Scientist: The target is an IS110 family transposase from Spirosoma: MDIRYFVGVDIAKATLDWAVYDGKKIVLQTNTPNTIAGIKTALRLLKTLPDWNPKQAVFCMEHTAPAARRHLQGPLA

The starting nanobody is: QVQLVESGGGLVQAGGSLRLSCAASGFTTDDYVTAWYRQAPGKEREWVAAIIIDTGETKYADSVKGRFTISRDNAKNTVYLQMNSLKPEDTAVYYCYVRSDNSYWGQGTQVTVSA

Every structure and every effect on binding here comes from a computational assessment of the interface rather than an experiment.

Numbering straight along each chain, what happens with the binder substitutions D31Y in CDR1 and A50R in CDR2?

Colleague: That design ranks far lower than the start. Originally D31 grazes target K47 and A50 rests against target T48, but the variant cannot be placed reliably. Arginine may be too large for the alanine's space, though D31Y could also contribute.

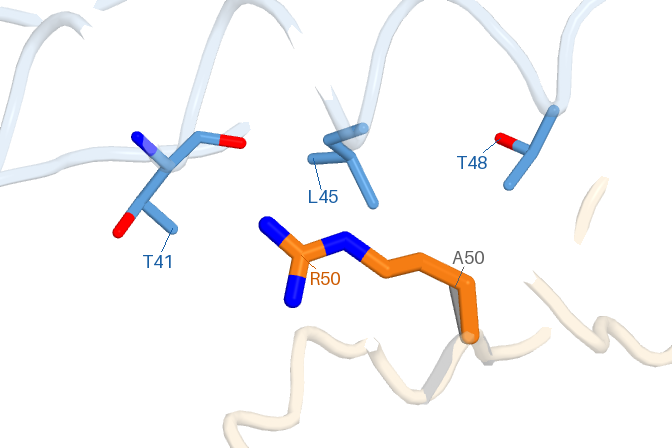
A50R overlaid on the earlier pose near target T41, L45 and T48, with the old side chain gray, the new one orange and target residues blue. These views use one predicted model apiece and draw its polar contacts as dashes; the text follows the consensus of the predictions, so the two can differ.

Scientist: What about V33Q in CDR1 with Y97I in CDR3?

Colleague: Predicted affinity decreases. V33 lies against target K47 and T48, while Y97 covers target T48, L49 and P50 and hydrogen bonds to the L49 backbone. The new arrangement is uncertain, but isoleucine cannot supply that hydrogen bond, and glutamine puts a polar group where valine offers a nonpolar surface.

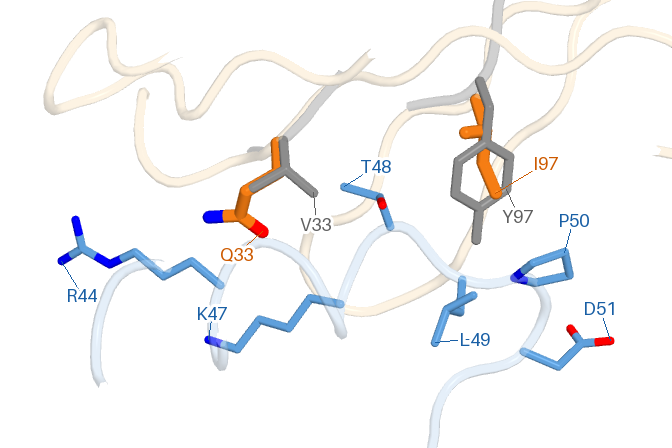
Y97I and V33Q beside target R44, K47, T48, L49 and P50.

Scientist: And D54V in CDR2 with S100A in CDR3?

Colleague: This comes out ahead in the prediction and becomes the working design. Binder position 54 trades a salt bridge with target R44 for packing against the same residue, while position 100 has no stable contact before or after. That salt bridge seems dispensable, although the contacts don't clearly explain the gain.

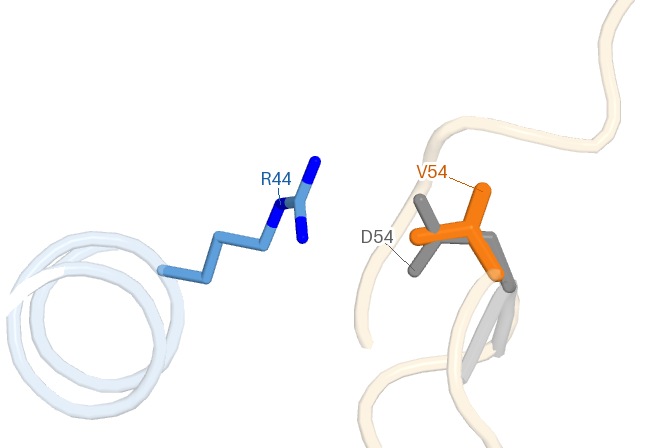
D54V next to target R44.

Scientist: What does V54S do together with R99E in CDR3?

Colleague: Predicted affinity increases, and both are carried forward. S54 lets go of target R44. R99 lies against target K47 and hydrogen bonds to the backbone of target W52, whereas E99 nestles among target R44, K47 and T48. An acidic residue plausibly suits this basic helix better.

The pose also shifts. Binder D31 gains a salt bridge and a backbone hydrogen bond to target R44, and V33 exchanges target K47 for L45. Binder I52 leaves target R44, and binder E44 loses its salt bridge to target K25. Neither substitution can take the credit alone.

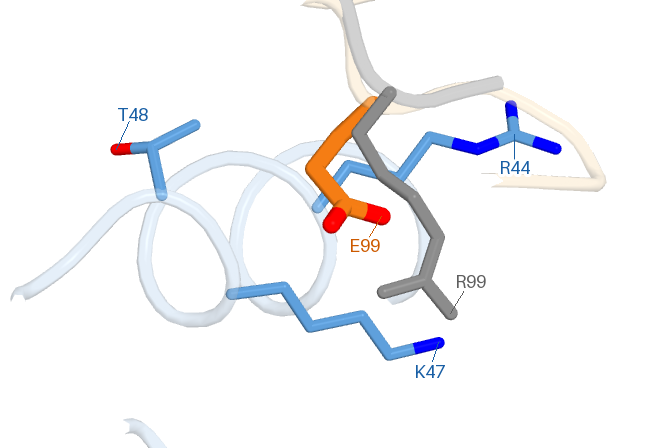
R99E near target R44, K47 and T48, with the old binder overlaid on the new pose.

Scientist: How does D31N fare with I52F in CDR2?

Colleague: It falls far behind in the prediction, with no dependable placement. Asparagine lacks the charge for D31's salt bridge to target R44, and a rigid phenyl ring may not fit where I52 meets target T41.

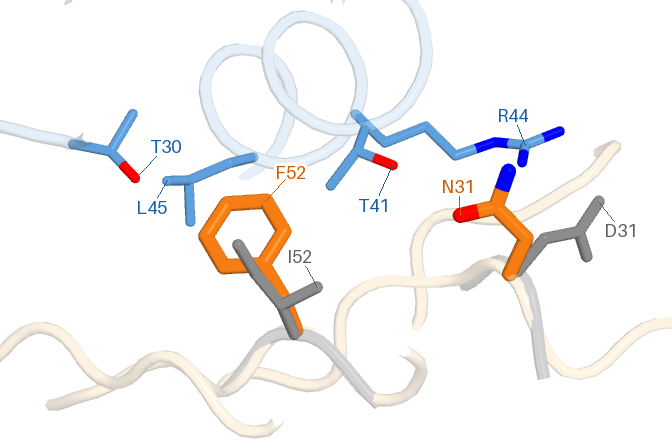
I52F and D31N overlaid on the earlier pose, near target T30, T41, R44 and L45.

Scientist: Suppose the binder carries V33Y and A100K.

Colleague: By the model, it is much less likely to bind. V33 fits against target R44, L45 and T48, and the A100 backbone hydrogen bonds to that arginine. The variant's pose is unresolved, but tyrosine could crowd the helix, and lysine brings positive charge toward an already positive patch.

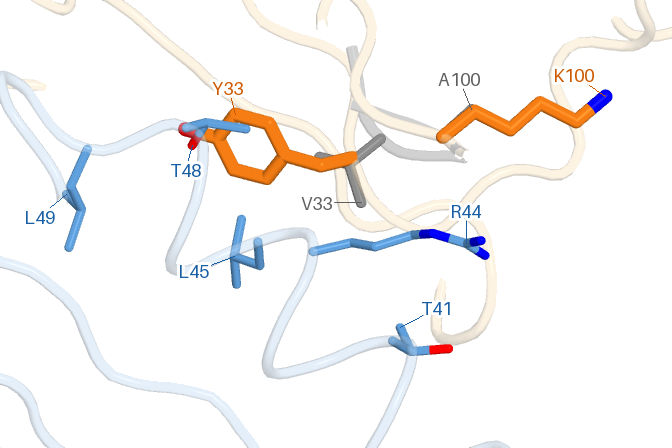
V33Y and A100K overlaid on the earlier pose, near target T41, R44, L45, T48 and L49.

Scientist: What about N102D alone, in CDR3?

Colleague: It ranks about the same, so the working design keeps N102. Neither side chain holds a contact with the target, which suggests that extra negative charge does little without a partner.

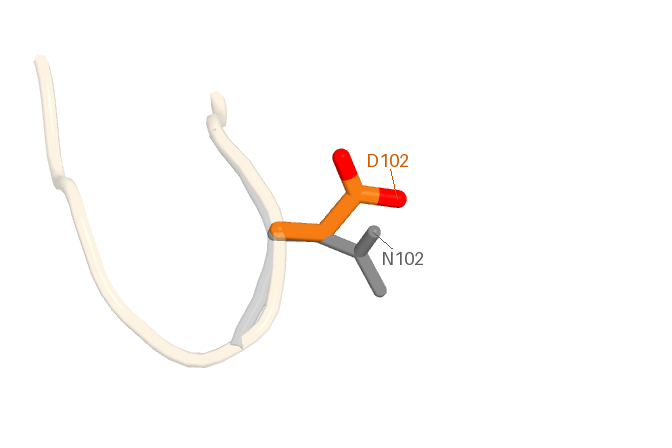
N102D, with no target residue close enough to be drawn.

Scientist: And V33D with I52S?

Colleague: Predicted affinity drops sharply, and the binder has no clear position. V33 and I52 provide nonpolar surfaces for the target helix, the first at R44, L45 and T48 and the second at T41. Aspartate would probably be costly to bury, even near an arginine, and serine offers much less surface than isoleucine.

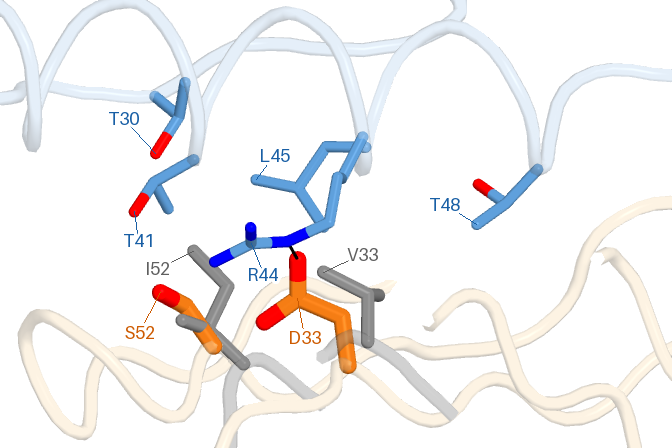
V33D and I52S with target T30, T41, R44, L45 and T48.

Scientist: What follows from E99I and D101N, both in CDR3?

Colleague: The design ranks far lower. In the working design, E99 sits against target R44, K47 and T48, and D101 forms a salt bridge with that same R44. No trustworthy pose emerges for the variant, perhaps because it removes both negative charges from this basic patch.

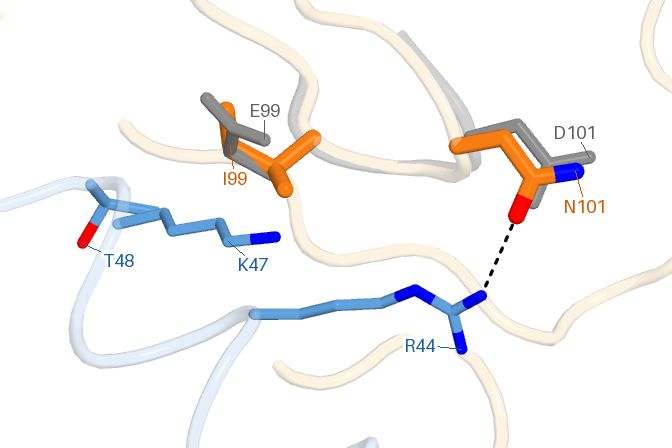
E99I and D101N beside target R44, K47 and T48.

Scientist: How about V33F with K59L in CDR2?

Colleague: That comes out far behind in the prediction, and its contacts cannot be assigned. K59 runs along target L28, T30 and L45 and hydrogen bonds to the backbone of target Q29. Leucine keeps the hydrocarbon character, but its side chain cannot donate that bond. Phenylalanine may also overfill V33's place on the helix.

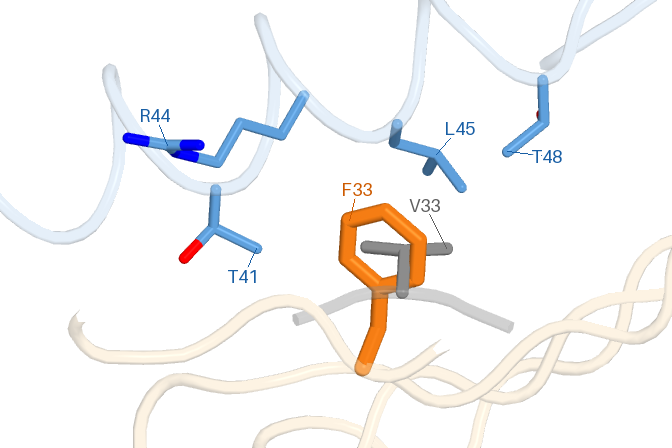
V33F facing target T41, R44, L45 and T48.

Scientist: What if A100S restores the original serine?

Colleague: Predicted affinity is essentially unchanged, and A100 stays. Both residues hydrogen bond to target R44 through their backbone, so the hydroxyl seems unimportant. This hints that D54V accounts for the earlier gain alongside S100A, although the pose has since shifted.

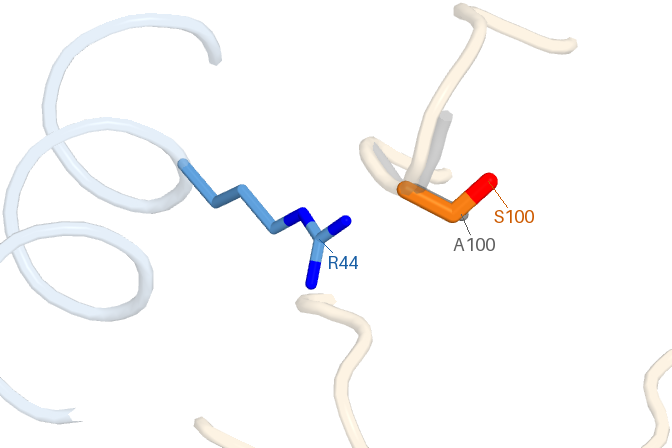
A100S next to target R44.

Scientist: What does T58P do in CDR2?

Colleague: It ranks higher and joins the working design. Neither threonine nor proline makes a lasting target contact, so the contacts don't explain it. Proline restricts the backbone and might steady the neighboring binder residues E57 and K59, but that is conjecture.

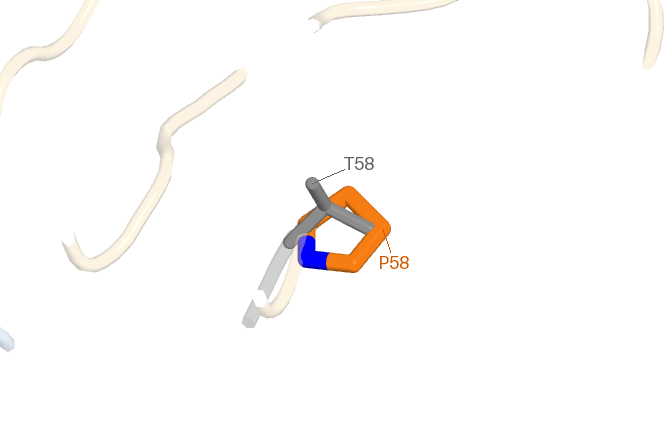
T58P, with no target residue near enough to show.

Scientist: And Y32P with V33A, both in CDR1?

Colleague: The model makes binding much less likely. Position 32 only brushes target R44 either way. A33 still meets that arginine but no longer reaches target L45 or T48. Although binder I52 picks up target L45, D31 loses a salt bridge to target K40, W47 loses its packing with target T48, and A100 loses its backbone hydrogen bond to target R44. Alanine may be too small, and proline may distort the loop.

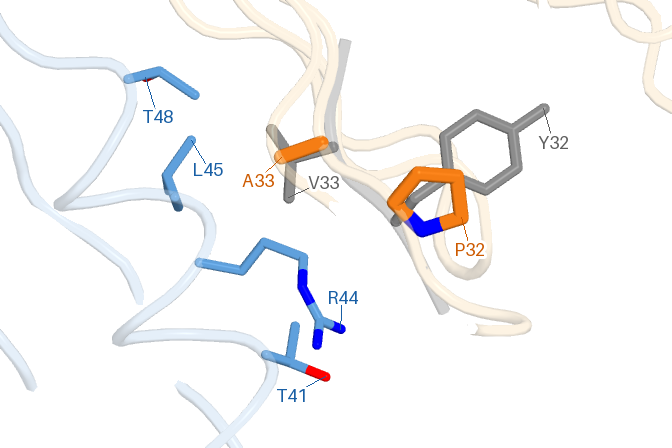
V33A and Y32P near target T41, R44, L45 and T48.

Scientist: What about T29S in CDR1, combined with A100S?

Colleague: They come out about level in the prediction, and neither is kept. Binder position 29 has no consistent target contact with either residue, and S100 preserves the backbone hydrogen bond to target R44.

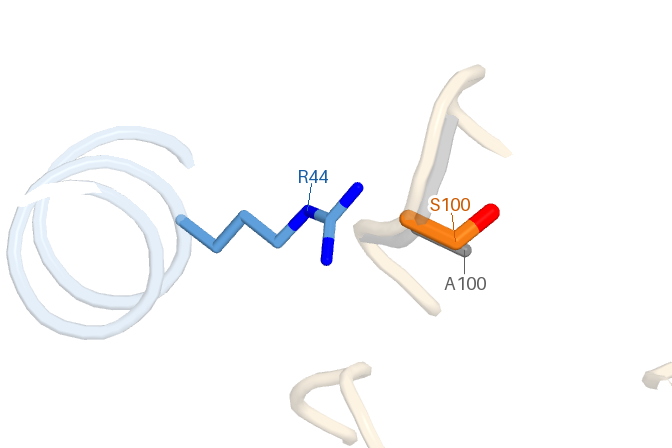
A100S shown with target R44.

Scientist: How does A35Q in CDR1 fare with E99W?

Colleague: Predicted affinity decreases steeply, leaving the pose in doubt. A35 and E99 both lie against target T48, with E99 also meeting target R44 and K47. The larger replacements could crowd this spot, and tryptophan also gives up the negative charge.

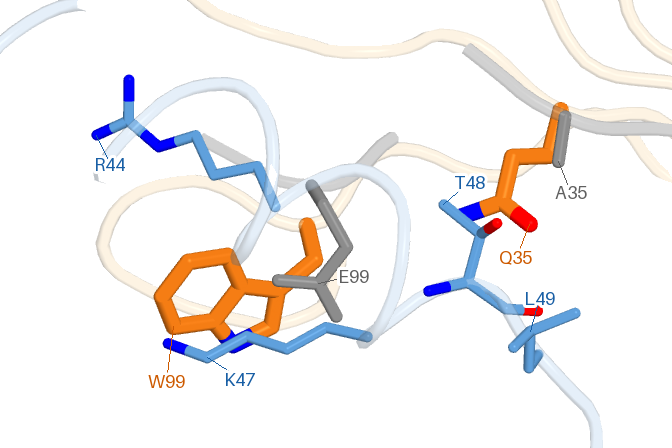
E99W and A35Q overlaid on the earlier pose, near target R44, K47, T48 and L49.

Scientist: And A50L with D101E?

Colleague: It ranks much lower, with no convincing placement. A50 lightly touches target L45 and T48, and leucine, like arginine earlier, may need more room than exists. Glutamate keeps D101's charge, but its extra length could misalign the salt bridge with target R44.

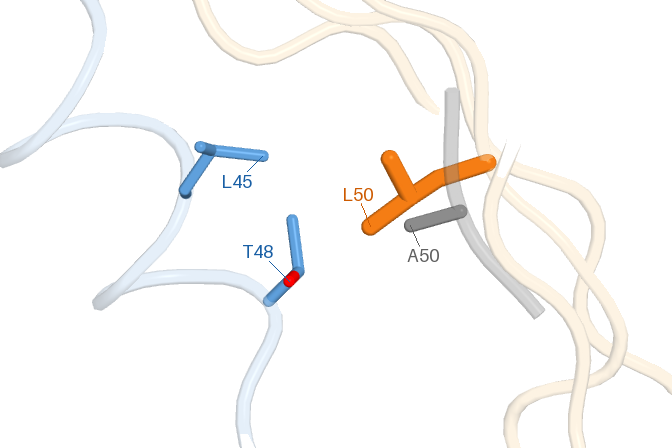
A50L beside target L45 and T48.

Scientist: What happens with I52A and Y97F?

Colleague: The design lands far behind in the prediction. A52 only skims target T41, where isoleucine fits closely. F97 still rests on target T48, but binder E99 loses its contact there. Reduced packing along the helix is a plausible cause, though the missing tyrosine hydroxyl may matter too.

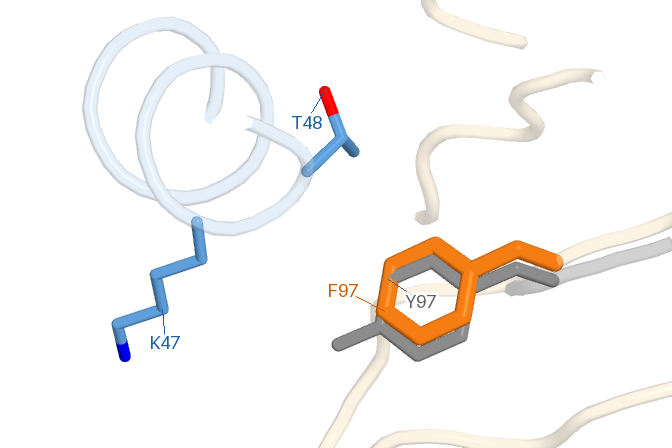
Y97F near target K47 and T48.

Scientist: Which design is best overall?

Colleague: The one carrying D54S, T58P, R99E and S100A relative to the start. It ranks far higher than the starting nanobody, and its predicted interface is moderately confident.

Its sequence is: QVQLVESGGGLVQAGGSLRLSCAASGFTTDDYVTAWYRQAPGKEREWVAAIIISTGEPKYADSVKGRFTISRDNAKNTVYLQMNSLKPEDTAVYYCYVEADNSYWGQGTQVTVSA

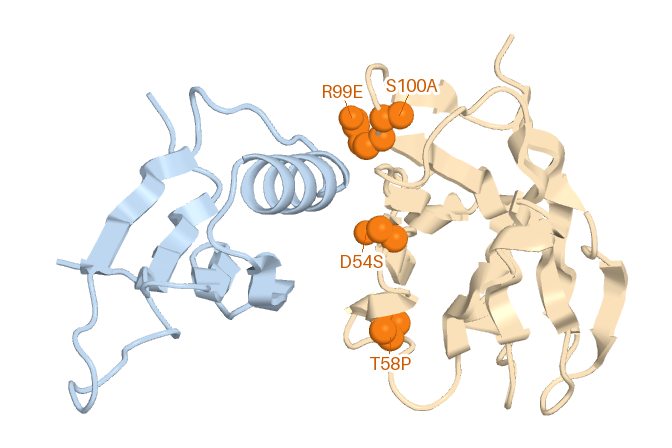
The whole final complex, with the target pale blue, the binder pale orange and side chains that differ from the start as orange spheres.

Scientist: So what does this target want from a binder?

Colleague: The predictions favor acidic residues around the target's basic helix. Binder D31 pairs with target K40 and R44, D101 also pairs with R44, and E99 lies against target R44, K47 and T48. Binder position 100 contributes through its backbone and accepts alanine or serine.

They also favor close nonpolar packing along that helix, with medium, branched side chains at binder V33 and I52 and small ones at A35 and A50. The binder's aromatic Y37, W47 and Y97 gather around target T48, and the first two reach target P50. Toward the target's strand, binder E57 hydrogen bonds to target T30 and K59 to the backbone of target Q29, while D62 pairs with target K25 in a loop. Proline is favored at binder position 58 despite making no steady contact.

The predictions argue against enlarging binder positions 35 and 50, changing the size or polarity of 33 and 52, and removing the acids at 31, 99 and 101. Those cautions all come from paired substitutions, so each position's share remains an inference.